The target is a DUF7330 domain-containing protein from the fungus Moniliophthora roreri, and the sequence used here may cover only one of its domains. The site is a surface of strands and adjoining loops near the C-terminal end, where hydrophobic side chains lie among charged ones. The binder is a helical minibinder of 64 residues. All structures and outcomes below are computed predictions, with no binding measurements behind them.

Target sequence: MQTITKLKDRVKSWRRGSVSQTSVTRASNKASTKTNHVRLHRETGDIKEEFCIDPSREDIRLLAEGHEDSEGDRPKNLDIKAKDGNVELSVDLFLYSSFATPPIVMDVQSEKGSVSMELDAPNTLMSAALTLNIHALKEVKLKVPNHRAGLLKVSAGEVVVKGSLEKNISIISEYEGKRKYLIGDWCEGQRLDVYNIQVQEGNVNIQFIDEHGHAGGGVLIVV

Starting binder sequence: SERIRKTLRTFRRFLSRIRRKYRRSGNSAARRRQARQLFEIFIDDDNEELNRALRREYNEFLRQ

Predicted structure:
Amino acid sequence: MQTITKLKDRVKSWRRGSVSQTSVTRASNKASTKTNHVRLHRETGDIKEEFCIDPSREDIRLLAEGHEDSEGDRPKNLDIKAKDGNVELSVDLFLYSSFATPPIVMDVQSEKGSVSMELDAPNTLMSAALTLNIHALKEVKLKVPNHRAGLLKVSAGEVVVKGSLEKNISIISEYEGKRKYLIGDWCEGQRLDVYNIQVQEGNVNIQFIDEHGHAGGGVLIVV
Amino acid sequence: SERIRKTLRTFRRFLSRIRRKYRRSGNSAARRRQARQLFEIFIDDDNEELNRALRREYNEFLRQ
Repeated sequence: MQTITKLKDRVKSWRRGSVSQTSVTRASNKASTKTNHVRLHRETGDIKEEFCIDPSREDIRLLAEGHEDSEGDRPKNLDIKAKDGNVELSVDLFLYSSFATPPIVMDVQSEKGSVSMELDAPNTLMSAALTLNIHALKEVKLKVPNHRAGLLKVSAGEVVVKGSLEKNISIISEYEGKRKYLIGDWCEGQRLDVYNIQVQEGNVNIQFIDEHGHAGGGVLIVV
Repeated sequence: SERIRKTLRTFRRFLSRIRRKYRRSGNSAARRRQARQLFEIFIDDDNEELNRALRREYNEFLRQ
């Protein structure tokens, strides 16, 4: 029996509208399960999950119960909200040529806690740009894809940049507690990822996803 | 207004990078597209004074 064959069959099932069942069954195996839309809202307790997002799928969204989509709005590729708990995510994006890919939108929120997220995406040559919105009360720790240009908008106490990202980030502006940075080489005509981060009481720590802790000292960027 | 001046200096610096990148090729369409992207990066919905200054710098760049 071929494990790869089984995985391909399940992926085909997703394309036929069996998304919710397939996605739930294989959440623990990143290589075997892909979905286009994930929504998980939790009033109590932490969220600790790993997702594989493939925007090329025509699959039906995975929806947490109790939410109606806005009419005319495109569903988000990732919509994670914890009310009382912390959020810890590992997300792999499978992005293809941007000529037909709709915008990638991801929202992650912890109303009373912290957010820790690792986001991996392919090299920009073959991919669409993404928007990631994070809201947290206490703290955000974010690992972003290497080799992708990005615009970082932050409202927080301090922004701590770690590792090789320190050498690949530029300050654009600081207004009324809002900060903008550019990540990577954006003047090459490539699309920019957008990271919108809001932390009410704490700091943001950010680095590239492939960073080892030994190589990176943090750089404190204070307004 | 000091923060606006700092942002405008940064904007001009990046516009200069765009000009240098496309000086040899003469590809004015790519140059204009990149400059528009830069302008959109710098626009701040909450700061009309900054946006007016950015638009003046952007339009000046396009006239060359």

In the starting model, the binder's first helix reaches target Tyr175, Leu182 and the loop from Asp185 to Glu188. Its second helix rests against target Ile172, Trp186 and Leu192, and binder Ile41 and Ile43 make backbone hydrogen bonds to target Lys180. Each step applies one or more substitutions to the parent sequence, meaning the best design up to that point.

## Step 1: I41D

Predicted affinity (I41D): a large decline from the parent sequence. Binder Ile41, in the second helix, packs against target Leu192 while its backbone bonds to Lys180. With aspartate there, the model cannot place the binder reliably. The likely cause is a carboxylate in hydrophobic surroundings, where it would shed water with little in return. Ile41 stays.

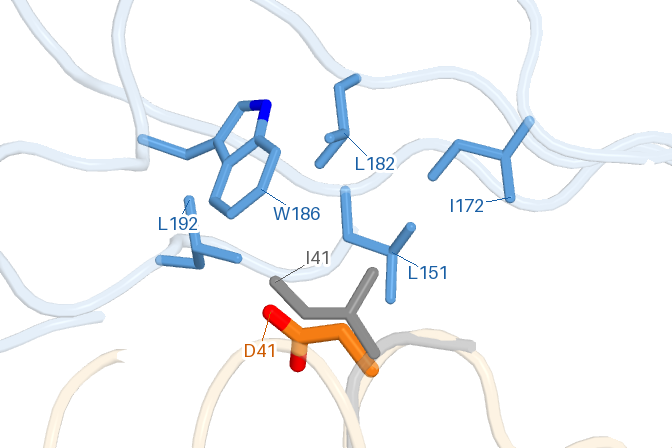
I41D laid onto the parent's pose, with the old side chain in gray, the new one in orange, and target Leu151, Ile172, Leu182, Trp186 and Leu192 in blue. Throughout, dashed lines are the polar contacts of just the one model drawn; the text follows the consensus of the predictions, so the two can differ.

## Step 2: R3E+F42A+L50A

In comparison to the parent sequence, the binder carrying R3E+F42A+L50A shows a predicted gain in affinity. Binder Glu3, in the first helix, packs on target Tyr175 as arginine did, and binder Asn47 now joins it. Ala42, in the second helix, only grazes target Ile172 and Lys180, whereas phenylalanine packed on Ile172. Position 50, in the third helix, has no stable contact before or after. No single substitution can be credited, and all three are carried forward.

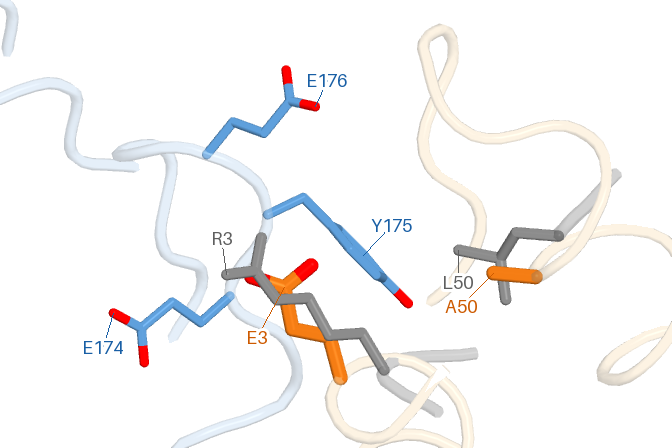
R3E and L50A, shown with target Glu174, Tyr175 and Glu176.

## Step 3: E3Y+I41R+A50Y

The E3Y+I41R+A50Y variant is predicted to bind the target far worse than the parent sequence. No dependable pose emerges. In the parent, binder Glu3 lies on target Tyr175, and Ile41 on Leu151 and Leu192. Arginine again brings a charge to that hydrophobic patch, which makes it a plausible culprit, though either bulky tyrosine could contribute. None of the three is kept.

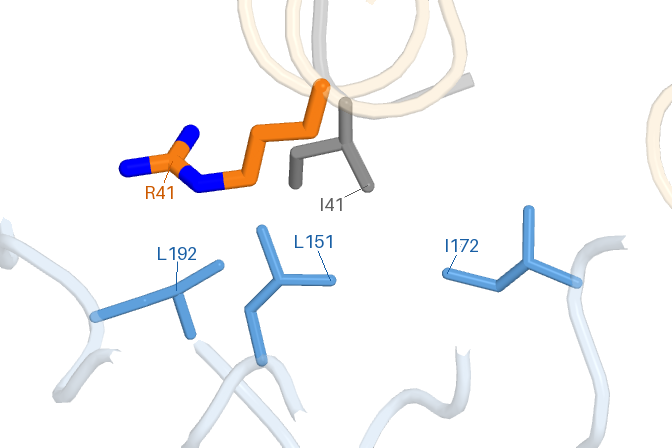
I41R laid onto the parent's pose, near target Leu151, Ile172 and Leu192.

## Step 4: E3K+I4L+A30L

Predicted affinity (E3K+I4L+A30L): a decline from the parent sequence. Binder Lys3 packs on target Glu174 instead of Tyr175. In the second helix, Ala30 sits against target Glu188, but the larger leucine hardly reaches it. Position 4 has no persistent contact in either form. Giving up the Tyr175 or Glu188 packing could explain the decline, and the parent is retained.

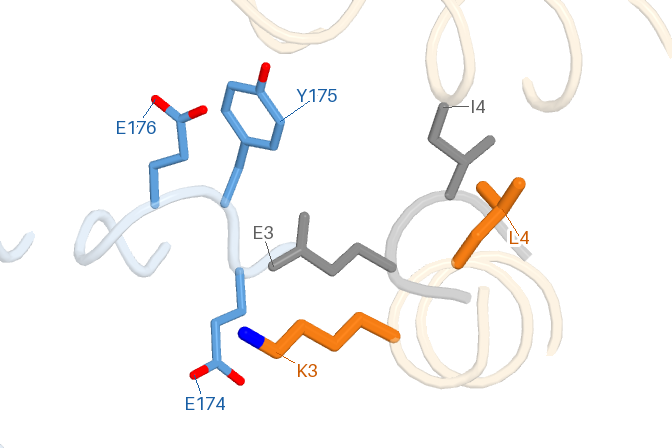
E3K and I4L, shown with target Glu174, Tyr175 and Glu176.

## Step 5: A42F

In comparison to the parent sequence, the binder carrying A42F shows essentially no change in predicted affinity. The restored phenylalanine packs on target Ile172 again, but binder Ile41 loses its contact with Leu151, and the two effects may cancel. This suggests that the gain in step 2 owes more to R3E, L50A or both than to F42A. Ala42 remains.

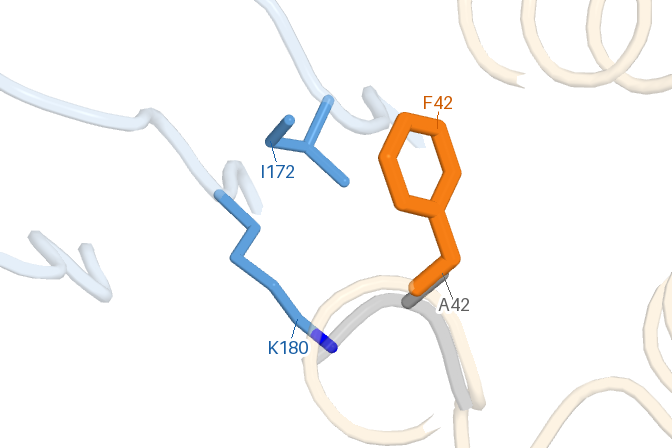
A42F beside target Ile172 and Lys180.

## Step 6: I41L

The I41L variant is expected to bind the target worse than the parent sequence. Binder Leu41 keeps the packing on target Leu151 and Leu192 and the backbone bond to Lys180, so the contacts do not explain the loss. Isoleucine branches closer to the backbone than leucine, and that shape may fit the patch better. Ile41 is kept.

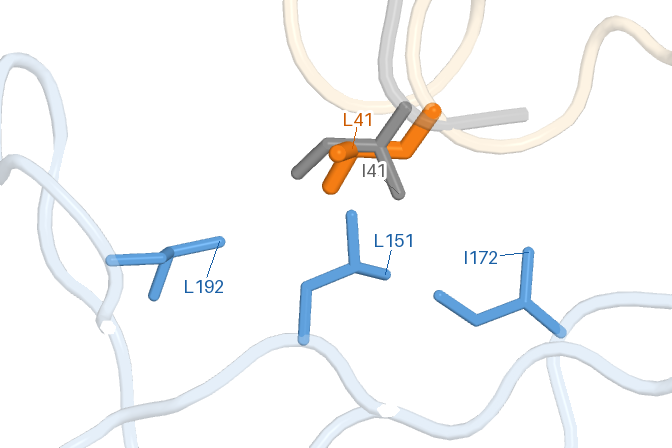
I41L beside target Leu151, Ile172 and Leu192.

## Step 7: R33F+L38F+I41L

Predicted affinity (R33F+L38F+I41L): a large decline from the parent sequence. The model finds no convincing arrangement for this variant. All three positions lie in the binder's second helix, where Arg33 forms a salt bridge with target Glu188 and Leu38 packs on Trp186. I41L alone costs less, so the phenylalanines probably add to the damage, perhaps by crowding the interface or removing the salt bridge. The set is dropped.

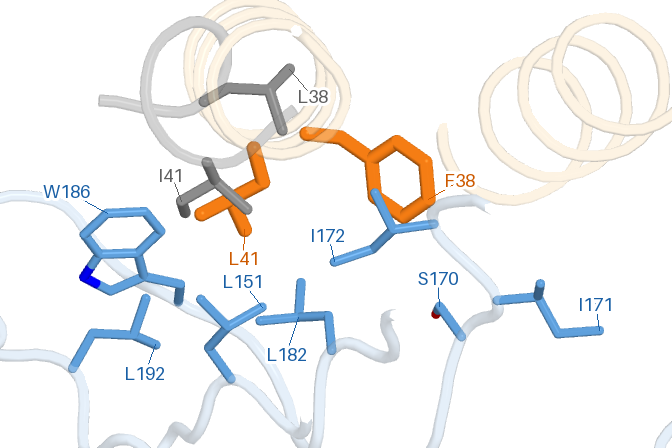
I41L and L38F, with target residues including Leu151, Ile172, Leu182, Trp186 and Leu192.

## Step 8: T7S+A30G+R33L

In comparison to the parent sequence, the binder carrying T7S+A30G+R33L shows about the same predicted affinity. Binder Thr7 only brushes target residues 172 to 174, while serine packs on Tyr175 and hydrogen bonds to it. Gly30 largely withdraws from target Glu188. Leu33 gives up the salt bridge but packs on Glu188 and Gly189, and binder Tyr22 gains a hydrogen bond to Glu188. The salt bridge thus appears dispensable, at least alongside these new contacts. The parent is unchanged.

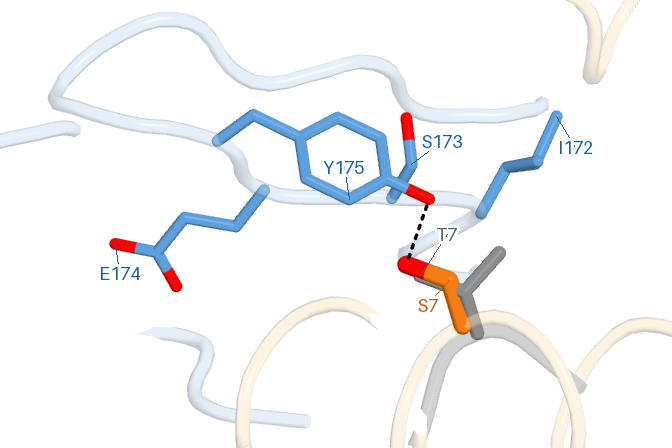
T7S beside target Ile172, Ser173, Glu174 and Tyr175.

## Step 9: L38S

The L38S variant is predicted to bind the target worse than the parent sequence. Binder Leu38 packs against target Trp186, which the short, polar serine scarcely touches. Binder Gln34, one helical turn away, also loses its packing on Glu188. The tryptophan ring seems to need a nonpolar partner of adequate reach, and Leu38 stays.

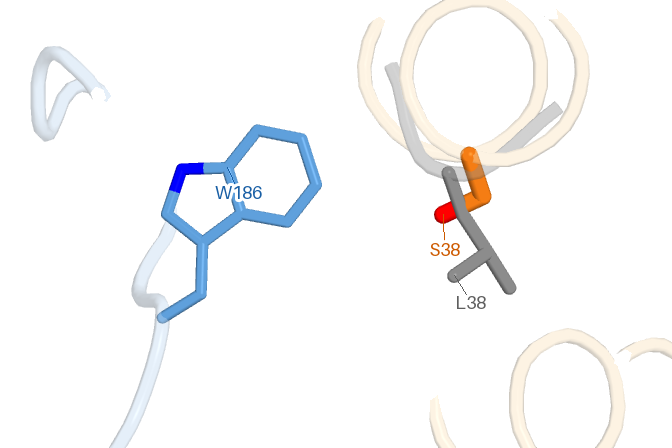
L38S beside target Trp186.

## Step 10: A42P

Predicted affinity (A42P): a decline from the parent sequence. The pose shifts, binder residue 42 loses its light contact with the target, and Ile41 and Ile43 both lose their backbone bonds to target Lys180. Proline restricts the main chain and has no amide hydrogen, so it probably distorts this segment. Binder Thr7 gains a hydrogen bond to the Glu174 backbone and Thr10 packs on Ile171, but Glu3 ends up near the like charge of target Glu176. Proline is not adopted.

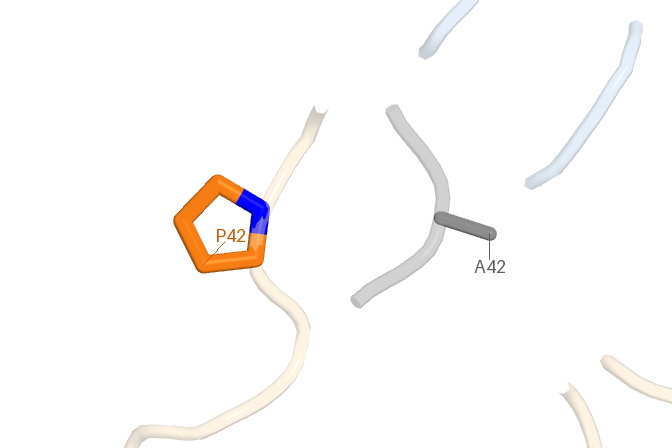
A42P with the old binder laid onto the new pose, and no target residue close enough to be drawn.

## Step 11: Q34I

In comparison to the parent sequence, the binder carrying Q34I shows a predicted loss of affinity. Binder Gln34, in the second helix, hydrogen bonds to the backbone of target Trp186 and packs on both Trp186 and Glu188. Isoleucine keeps only the Trp186 packing. Its side chain cannot hydrogen bond, which likely matters against a loop with exposed backbone groups. Gln34 is retained.

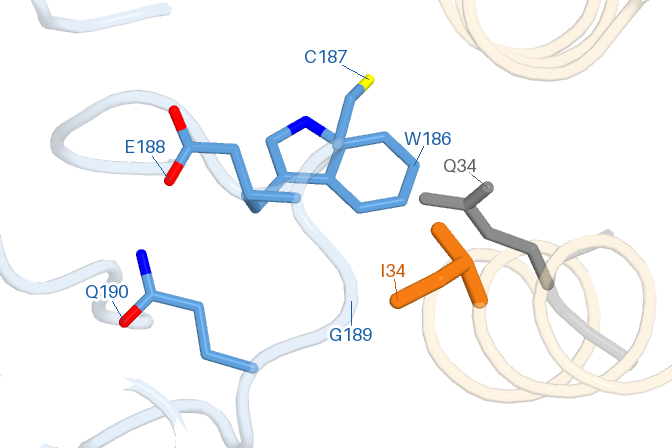
Q34I beside the target loop from Trp186 to Gln190.

## Step 12: Q37Y

The Q37Y variant is expected to bind the target worse than the parent sequence. Binder Gln37 packs on target Trp186 and hydrogen bonds to both that residue and the Gln190 backbone. Tyrosine packs on Trp186 and Leu192 and bonds to the Leu192 backbone, but both original hydrogen bonds go, as does the contact of binder Ala30 with Glu188. The compact amide appears to suit this loop better than a large ring, and Gln37 stays.

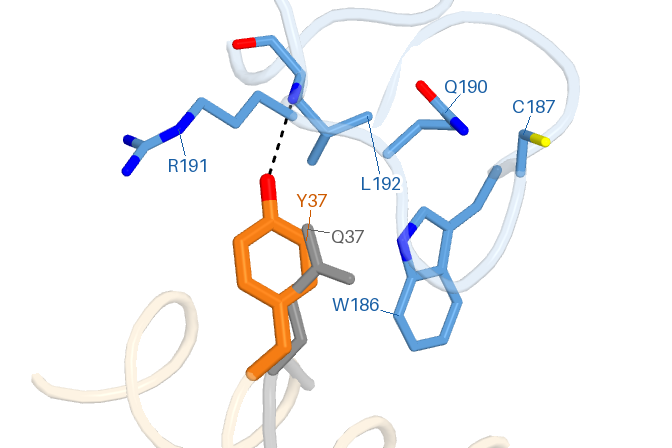
Q37Y beside target Trp186, Cys187, Gln190, Arg191 and Leu192.

## Step 13: K6A

Predicted affinity (K6A): no real departure from the parent sequence. Binder Lys6, in the first helix, packs on Val223 at the target's C-terminus. Alanine loses that contact, while binder Thr7 gains packing on Tyr175. The Val223 contact is either minor or offset by the new one. The substitution is not carried forward.

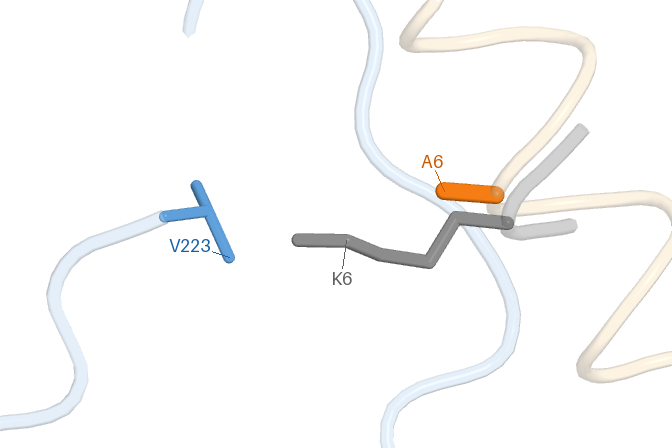
K6A near target Val223.

## Step 14: E3Y+T10I+L38S

In comparison to the parent sequence, the binder carrying E3Y+T10I+L38S shows a large predicted loss of affinity. Its placement on the target is too uncertain to read contacts from. L38S alone is less harmful, which points to an added cost from binder Tyr3, replacing a contact with target Tyr175, or from Ile10, near Ile171 and Ile172. E3Y also features in step 3 but is not tested alone, so its role is unresolved. The parent is kept.

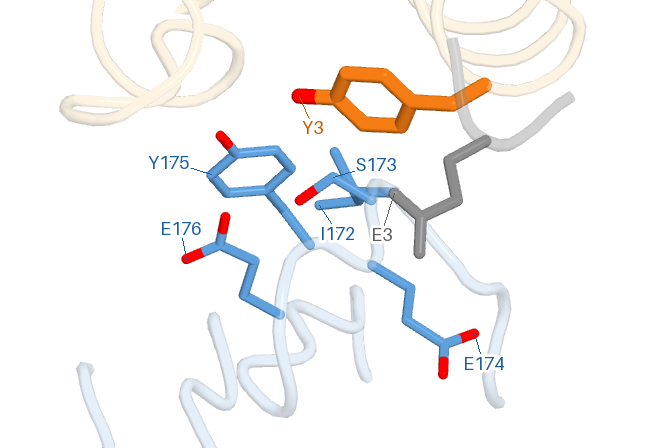
E3Y with target residues Ile172 to Glu176.

## Step 15: S16A

The S16A variant is predicted to bind the target about as well as the parent sequence. Binder position 16, in the first helix, makes no lasting target contact as serine or alanine. Alanine generally favors helices, but no benefit shows here, and Ser16 remains.

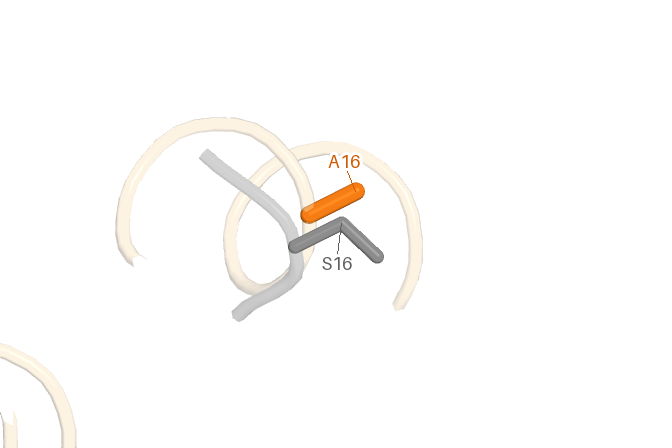
S16A, with no target residue close enough to be drawn.

## Step 16: T10N

Predicted affinity (T10N): an improvement over the parent sequence. Binder position 10, in the first helix, only skims target Ile171 and Ile172 with either side chain, so the contacts leave the gain unexplained. Asparagine lacks threonine's branch next to the backbone and may sit more easily against the strand. T10N joins the parent sequence.

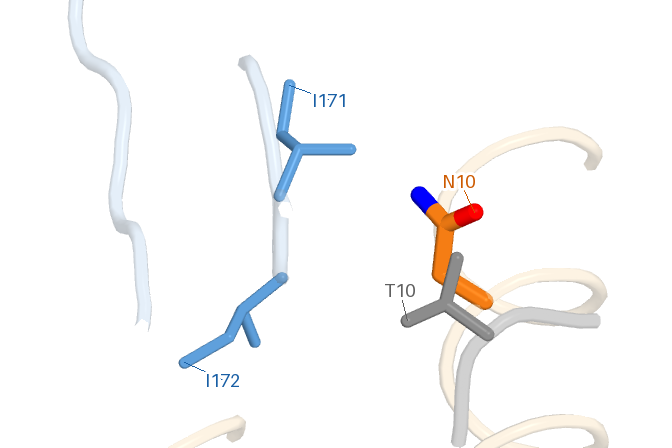
T10N beside target Ile171 and Ile172.

## Step 17: K21R

In comparison to the parent sequence, the binder carrying K21R shows no appreciable change in predicted affinity. Binder Lys21, in the first helix, is only loosely in contact with target residues 186 to 188. Arginine forms a salt bridge with Asp185, bonds to the Trp186 backbone and packs on Cys187. These additions may do little more than repay the cost of ordering and desolvating a long, charged side chain. Lys21 stays.

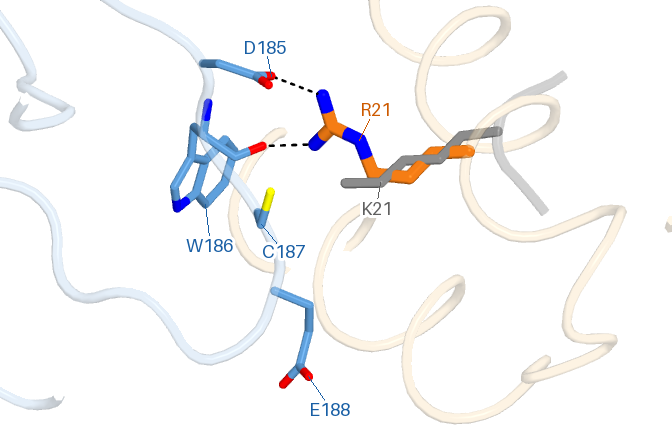
K21R beside target Asp185, Trp186, Cys187 and Glu188.

## Step 18: F14L

The F14L variant is expected to bind the target better than the parent sequence. Binder Phe14, in the first helix, packs on target Ser170, Ile172 and Leu182, whereas leucine touches these and Ile171 only lightly. Binder Asn10 now packs on Ile171 and Arg17 hydrogen bonds to Ser170, although Ile41 loses packing on Trp186. The smaller side chain may let the helix settle more favorably along the strand. F14L is carried forward.

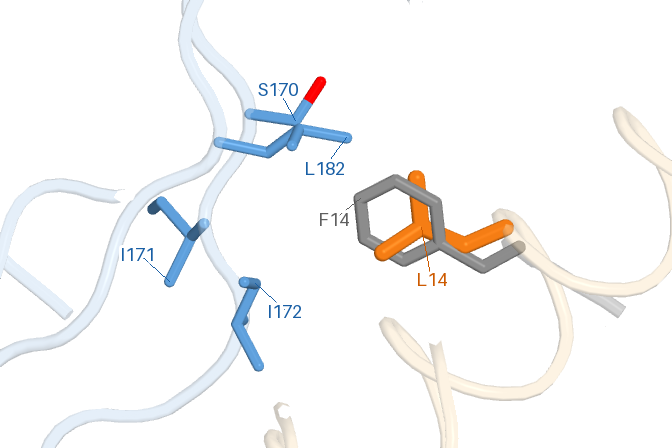
F14L beside target Ser170, Ile171, Ile172 and Leu182.

## The resulting design

The best design carries R3E+T10N+F14L+F42A+L50A. It is predicted to bind far better than the starting binder, and its interface is modelled with confidence.

Final binder sequence: SEEIRKTLRNFRRLLSRIRRKYRRSGNSAARRRQARQLFEIAIDDDNEEANRALRREYNEFLRQ

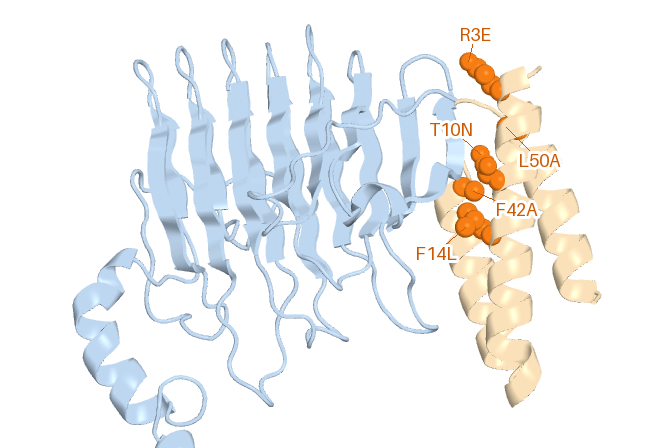
The whole final complex, with the target in pale blue, the binder in pale orange, and side chains that differ from the start as orange spheres.

## What the target wants

The predictions favor an interface carried by the binder's second helix and the loop after it. Position 41 does best as isoleucine against target Leu151; even leucine is worse, and both charged replacements occur in variants with no reliable pose. Target Trp186 favors leucine at 38 and glutamines at 34 and 37, whose amides hydrogen bond to the target loop. Position 42 accepts alanine or phenylalanine, while proline disrupts the flanking backbone bonds to Lys180.

Along the first helix, the models prefer asparagine at 10 and leucine at 14, opposite target Ser170 to Ile172. In the final model, binder Glu3, Thr7, Asp44 and Ala50 gather around target Tyr175, and Asp44 and Asp46 form salt bridges with Lys178, though none of these residues is tested alone. Positions 6, 16 and 21 tolerate the substitutions tried. The main things to avoid are charge at 41, a small polar residue at 38, proline at 42, and trading either glutamine for a hydrophobic or aromatic side chain.